User: The target is a 3-hydroxyacyl-CoA dehydrogenase C-terminal domain-containing protein, possibly just one domain of it, and the binder is a 92-residue minibinder.

Target: MKLGTNVPMGPLTLADFIGLDTCLFIMQVLHRDLGDSKYRPCPLLANYVNAGYLGVKTGKGFYDYKPKK

Starting binder: SLPIKRGPRVLLNLFKRLAPGMSEGFREAVAALEDYVERLEREEDEEKEERLAQDFFARIGEILEKYKGDEKKVREANIVNFAVQIVLLANQ

Folding the sequences together gives this model.
């Protein structure tokens, strides 16, 4: 399968790039509309969004993107 | 199968409502998703369904390259990319 060949980053890095608030919204819609618990956002994701850790655009998401000094 | 077809349709419905407020990168990615969903819903062969998914991601790659250097357009096309990857992985 070539799904990973033209994907420059893994799913967690991709999530940080697009924004964790956007990812949370997508997961919530999928969970609501498909009724499948596989789409239920984990509490960590919601906690990150509530804390303002939204990914690359805020300098921190699942990973740290800017050294502060 | 029915589960593989519902995820992409749900995403298409959502993203079409968002598209007027989004960049060309998003709108082109949604157009690719629409083509994929329409073809997927007519297909019953698992090998052909996988080829349809491969074609979708190839089109996404073309869109990402087209807008390379435009951070907003690339990020917004990747929203569609991410969501489709999630629904396809969930059905594996």
């Amino acid at each position: 399968m070539k799904l990973g060949t033209n994907v420059p980053m893994g799913p967690l890095t991709l999530a940080d790039f697009i924004g964790l608030d956007t990812c949370l919204f997508i997961m919530q819609v999928l969970h609501r509309d498909l009724g499948d618990s596989k789409y239920r956002p984990c509490p960590l994701l919601a906690n990150y969004v509530n804390a303002g850790y939204l990914g690359v655009k805020t300098g921190k998401g699942f990973y740290d993107y800017k050294p502060k000094k | 199968s029915l589960p593989i077809k519902r995820g992409p349709r749900v995403l298409l419905n959502l993203f079409k409502r968002l598209a007027p407020g989004m960049s060309e990168g998003f709108r082109e990615a949604v157009a690719a998703l629409e083509d994929y969903v329409e073809r997927l819903e007519r297909e019953e062969d698992e090998e052909k369904e996988e080829r349809l998914a491969q074609d979708f991601f190839a089109r996404i790659g073309e869109i990402l390259e087209k807008y390379k250097g435009d951070e907003k357009k690339v990020r917004e096309a990747n929203i569609v990319n991410f969501a489709v990857q999630i629904v396809l992985l969930a059905n594996q």

What is the site like?

Advisor: It is mostly helical and hydrophobic, including the target's Leu14, Phe17, Ile18, Ile26, Leu30 and Tyr39, with charged Asp33 and Lys38 and some nearby loop residues. The starting binder meets it with helices 1 and 4. Every structure and binding effect described here is a computational prediction, not a measurement.

User: With the starting binder as the current lead, what do the replacements Q54W and F82K do?

Advisor: They are predicted to weaken binding greatly, and no reliable pose emerges. The binder's Gln54 has no lasting target contact, whereas its Phe82 nestles among the target's Leu14, Ala15, Ile18, Cys23 and Ile26. Burying a charged lysine there is probably costly, though Trp54 may contribute.

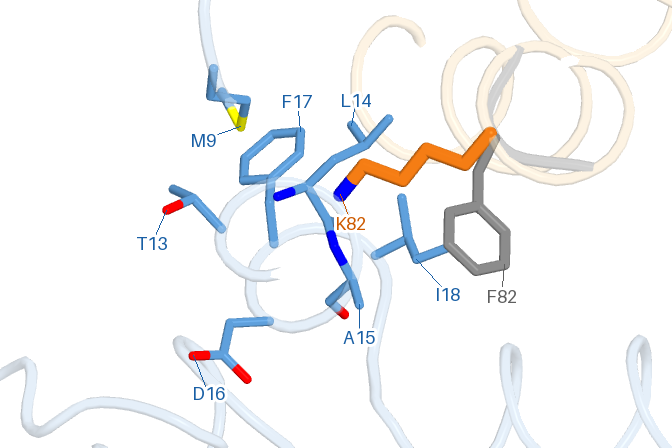
F82K, overlaid on the earlier design's pose near target Leu14, Ala15 and Ile18, with the old side chain gray, the new one orange and target residues blue. The close-ups each come from a single predicted structure, whose polar contacts are dashed; the text goes by what most predictions agree on, which may be fewer bonds.

User: What about L11T with F15L?

Advisor: This design is a poorer predicted binder, and its placement is uncertain. In the lead, Leu11 rests against target Leu30 and Phe15 grazes target Ile26. Both replacements shrink helix 1 side chains, which may loosen this hydrophobic contact.

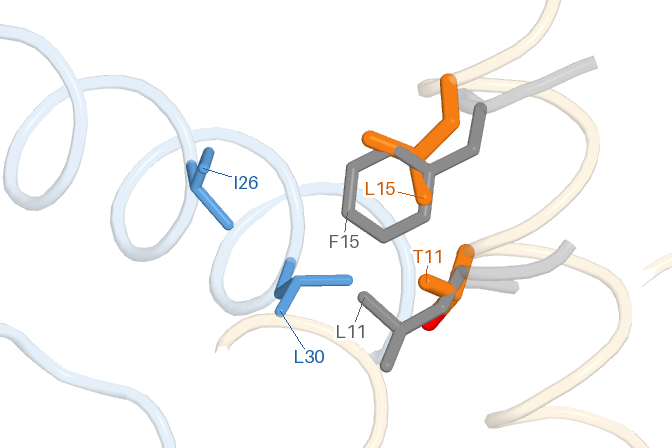
L11T and L15 in place of Phe15 (F15L), with target Ile26 and Leu30.

User: And E50A with A90V?

Advisor: The pair is predicted to strengthen binding and becomes the current lead. Val90 keeps alanine's packing against target Lys38 and Tyr39 but loses its backbone hydrogen bond to Lys38. Position 50, in helix 3, has no stable target contact either way, so the contacts leave the gain unexplained.

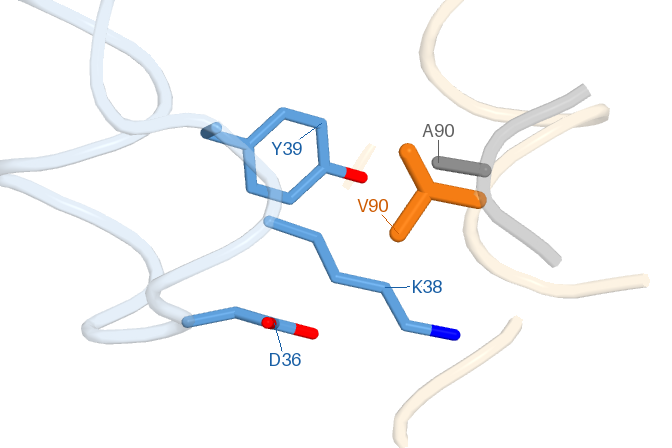
A90V with target Asp36, Lys38 and Tyr39.

User: How do E65P and E71Q fare?

Advisor: They make a much poorer predicted binder, with no dependable pose. The binder's Glu65 makes no regular target contact, and Glu71 only brushes target Phe17. Proline lacks the backbone hydrogen that helices rely on, so damage to helix 3 is a plausible cause.

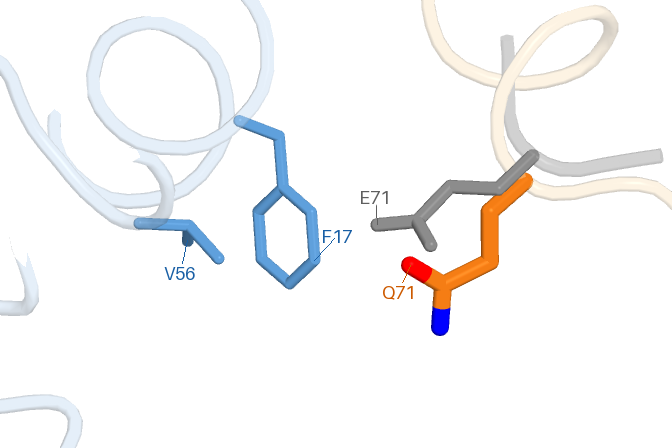
E71Q with target Phe17 and Val56.

User: What happens with I86V and V90A?

Advisor: Predicted binding is essentially unchanged, so the lead stays. The smaller Val86 still meets target Tyr39 and adds target Met27. Ala90 recovers the backbone hydrogen bond to target Lys38 while packing only against Tyr39. These shifts may offset one another.

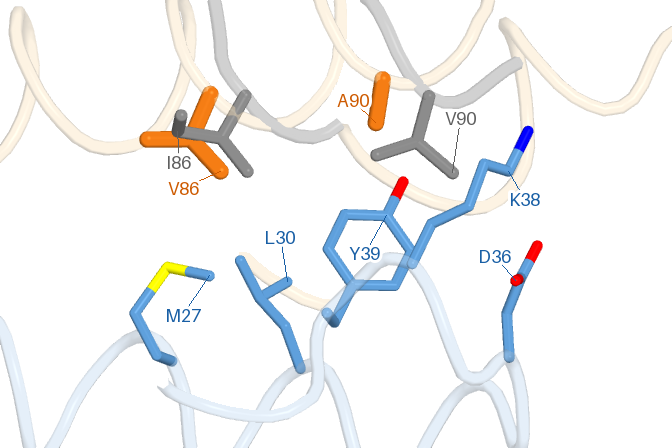
I86V and V90A with target Met27, Lys38 and Tyr39.

User: What do L11F and E71F do?

Advisor: Together they are predicted to weaken binding sharply, leaving the pose unresolved. An aromatic ring may fit badly where Leu11 meets target Leu30. Phe71 also removes a charge at the interface edge, near target Phe17, so either replacement could be responsible.

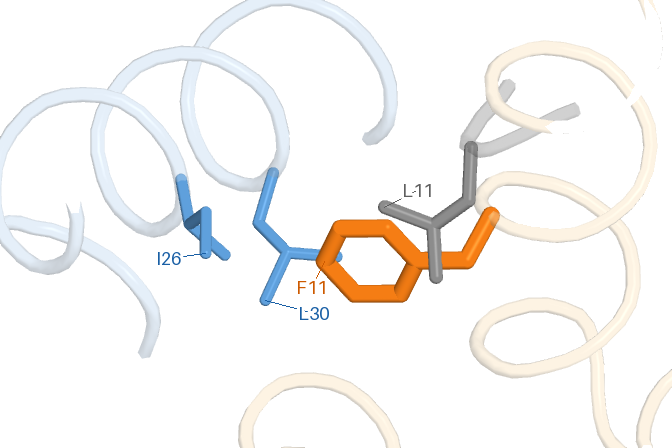
L11F with target Ile26 and Leu30.

User: How about F15T with L64K?

Advisor: The design is a far poorer predicted binder and cannot be placed reliably. The binder's Phe15 only skims target Ile26, and Leu64 has no persistent target contact. Making both polar might disturb the binder's own packing, but the interface contacts say little.

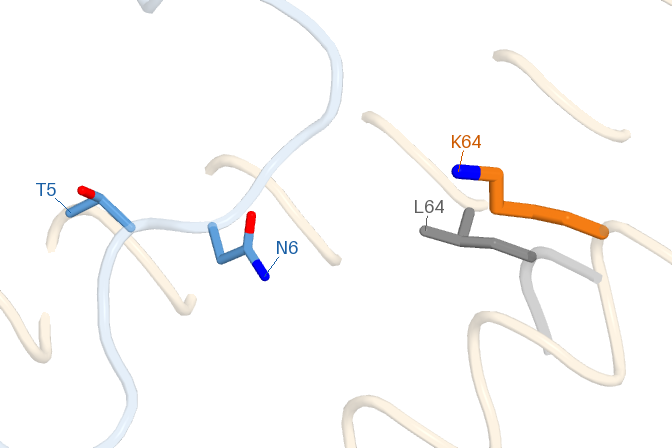
L64K with target Thr5 and Asn6.

User: And L11P with L18Q?

Advisor: These are predicted to weaken binding severely, again without a trustworthy pose. The lead's Leu11 lies against target Leu30, and Leu18 lightly touches target Phe25. Proline may distort helix 1, while glutamine puts a polar group beside a hydrophobic surface.

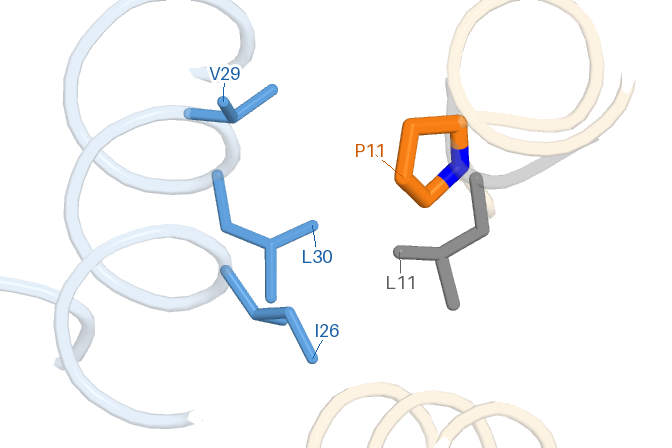
L11P, overlaid on the earlier design's pose, with target Ile26, Val29 and Leu30.

User: What comes of P8A with V90A?

Advisor: This is a better predicted binder and takes over as the current lead, keeping Ala50. Ala90 packs against target Tyr39 but no longer Lys38, and the binder's Asn91 gains hydrogen bonds to both. Position 8 has no steady target contact, though alanine may stabilize helix 1. Since V90A brings no gain alongside I86V, P8A may matter here.

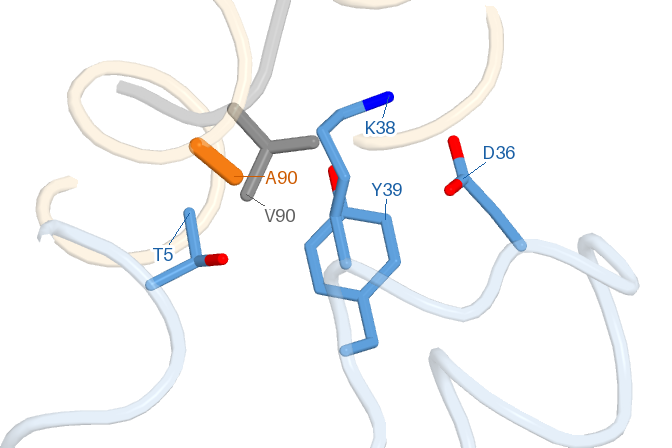
V90A with target Asp36, Lys38 and Tyr39.

User: What about E44D and N78G?

Advisor: Predicted binding stays about level, and the lead is retained. The binder's loop position 44 remains out of steady contact. Gly78 gives up asparagine's packing against target Leu14 and just grazes target Ile18, while Ala90 picks up target Lys38. The Asn78 side chain seems dispensable here.

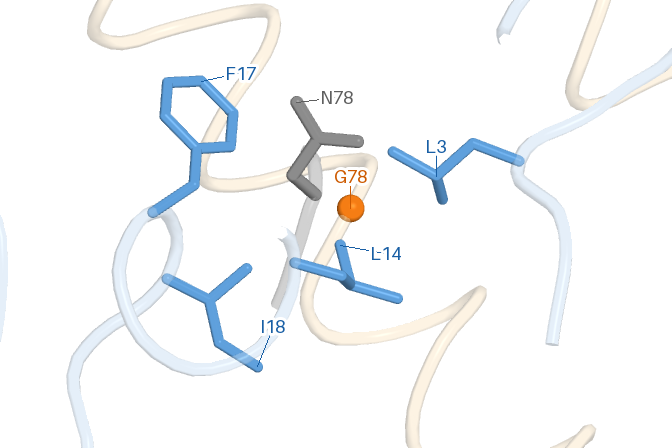
N78G with target Leu14, Phe17 and Ile18.

User: How do V74P and Q92W turn out?

Advisor: They give a much poorer predicted binder. Neither original residue holds a steady target contact in this lead; Pro74 now brushes target Phe17, and Trp92 reaches target Leu3. Proline may disrupt helix 4 by more than these new contacts can repay.

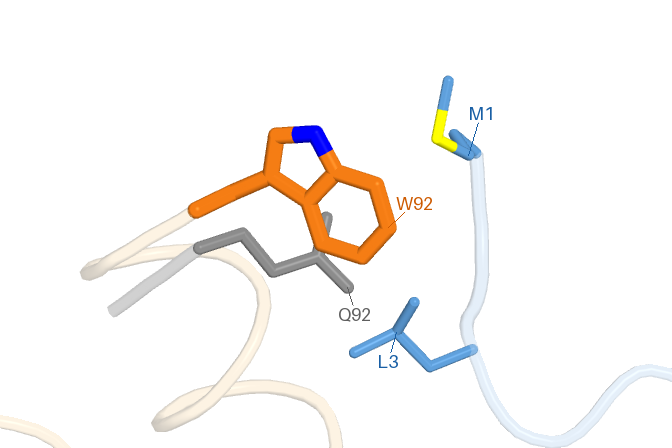
Q92W with target Met1 and Leu3.

User: And F15V with R75Q?

Advisor: The pair is predicted to weaken binding substantially. Phe15 packs against target Ile26 in this lead, and valine loses that contact. Gln75 keeps target Ile18 but loses Phe17, perhaps lacking arginine's reach. New contacts from binder Gln85 to target Val7, and binder Leu89 to target Leu3, apparently do not compensate.

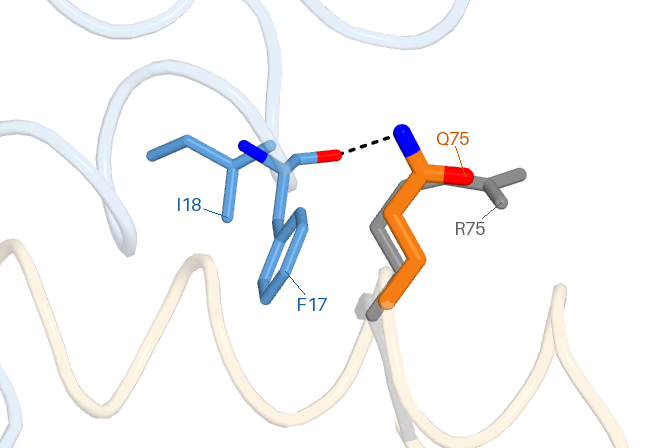
R75Q with target Phe17 and Ile18.

User: What do I4T and A83G do?

Advisor: They make little difference to predicted binding, so neither is kept. Binder position 4 has no stable target contact either way. Without alanine's methyl group, Gly83 hardly reaches target Ile26, while Ala90 gains target Lys38. That methyl appears to contribute little.

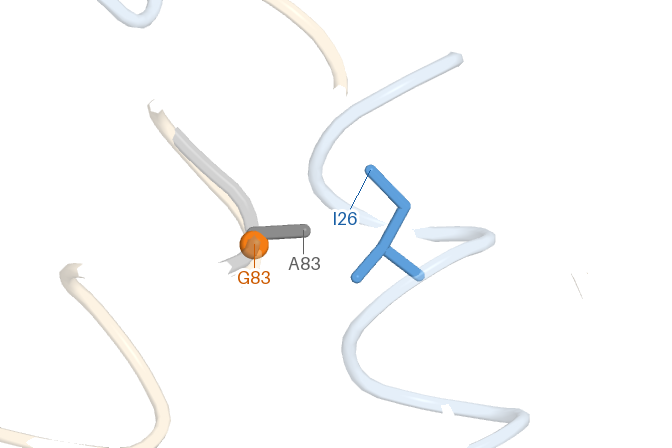
A83G with target Ile26.

User: What about R75K with A90R?

Advisor: The result is a poorer predicted binder. Lys75 retains target Phe17 and Ile18 but brings its positive charge close to target Lys57. Arg90 keeps target Tyr39, packs against target Lys38 and hydrogen-bonds to its backbone. Charge repulsion may outweigh those additions.

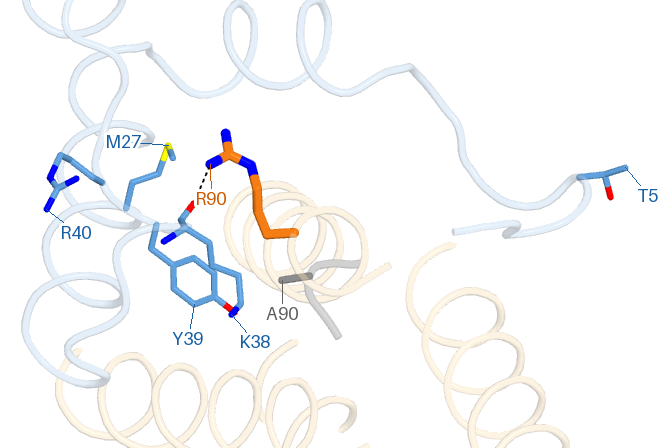
A90R with target Lys38, Tyr39 and Arg40.

User: How do I86T and V87A fare?

Advisor: Binding is predicted to weaken greatly. In the lead, Ile86 sits against target Tyr39 and Val87 against target Leu30. Thr86 merely skims target Met27, Leu30 and Tyr39, and Ala87 only brushes Tyr39. Smaller, less hydrophobic side chains probably leave this patch underfilled.

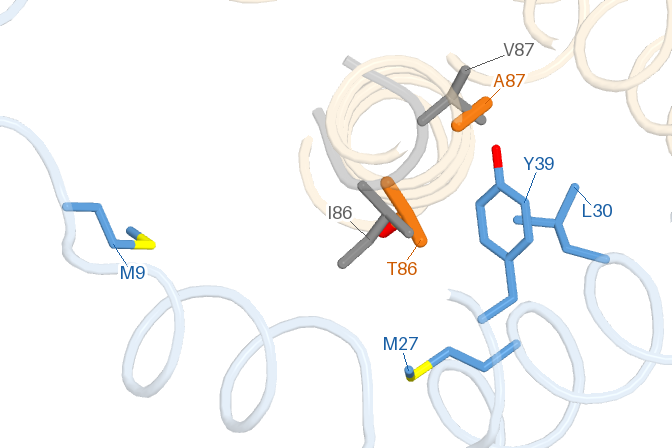
I86T and V87A with target Met27, Leu30 and Tyr39.

User: And I86V with Q92F?

Advisor: This design is a poorer predicted binder. Val86 again keeps target Tyr39 and adds Met27, while Phe92, like glutamine, finds no lasting partner. The earlier tolerance of Val86 casts suspicion on an exposed Phe92, although the surrounding sequence differs.

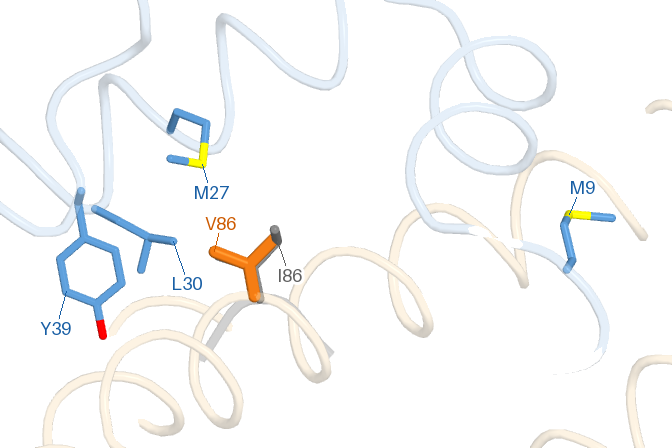
I86V with target Met27, Leu30 and Tyr39.

User: What happens with L64N and F82Y?

Advisor: They are predicted to strengthen binding, and this design becomes the current lead. Tyr82 keeps target Leu14, Ile18 and Cys23 and trades Ile26 for Ala15. The binder's Asn78 also gains target Phe17, and Ala90 gains target Lys38. Position 64 stays out of steady contact. Tyrosine may seat helix 4 better, but its effect cannot be separated from that of Asn64.

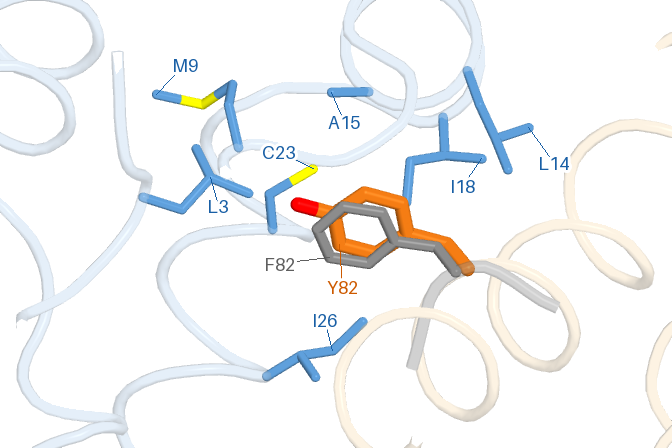
F82Y with target Leu14, Ala15, Ile18, Cys23 and Ile26.

User: What about N78S with Y82L?

Advisor: That makes a far poorer predicted binder. Leu82 keeps target Leu14, Ala15 and Ile18 but loses Cys23, and Ser78 holds target Phe17 while swapping Leu14 for Ile18. Binder Val10 gains target Leu30, and Ala90 loses target Lys38. Because even glycine is tolerated at 78, losing the ring at 82 is the likelier cause.

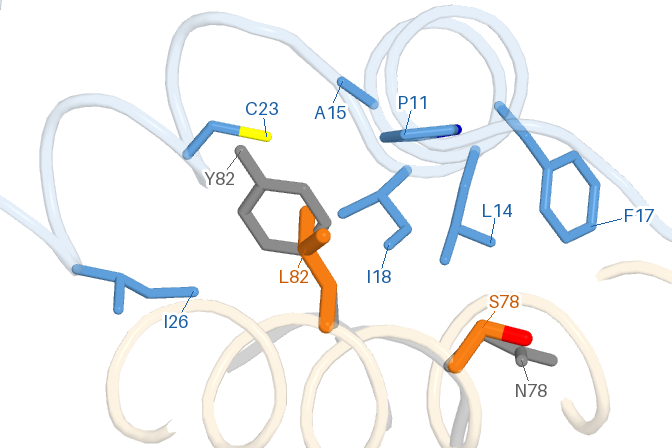
Y82L and N78S with target Leu14, Phe17, Ile18 and Cys23.

User: Which design is best overall?

Advisor: The one carrying P8A, E50A, L64N and F82Y, with position 90 back at alanine. It is a far better predicted binder than the start, and its interface is modelled with confidence.

Final binder: SLPIKRGARVLLNLFKRLAPGMSEGFREAVAALEDYVERLEREEDEEKEARLAQDFFARIGEINEKYKGDEKKVREANIVNYAVQIVLLANQ

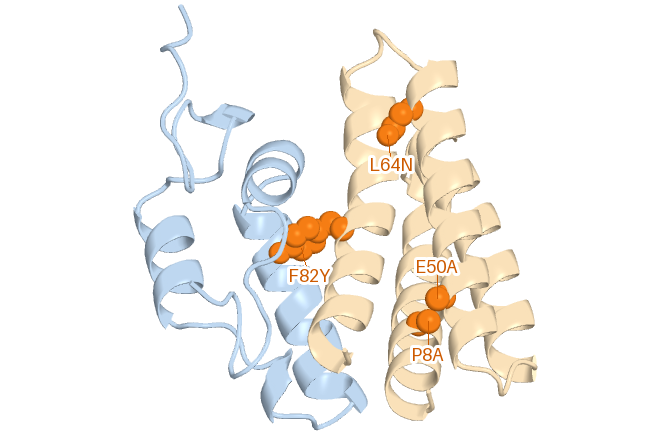
The whole final complex, with the target pale blue, the binder pale orange and side chains that differ from the start as orange spheres.

User: So what does this target want from a binder?

Advisor: The predictions favor a largely hydrophobic face on two helices, though paired replacements make individual assignments tentative. On helix 4, they favor an aromatic ring at 82 against target Leu14, Ala15, Ile18 and Cys23, and arginine at 75 across target Phe17 and Ile18. Branched hydrophobic residues at 79, 86 and 87 cover target Ile18, Thr22, Tyr39 and Leu30. Alanine or valine suits position 90, and Asn91 can hydrogen-bond to target Lys38 and Tyr39. Positions 78 and 83 tolerate glycine.

On helix 1, the favored designs keep Leu11 against target Leu30 and retain Phe15, while the binder's Val10 and Leu14 cover target Asp33, Leu34, Phe25 and Val29.

The predictions argue against new prolines within helices, lysine or leucine at 82, shrinking 86 and 87 together, lysine near target Lys57, and large aromatics at the binder's tail.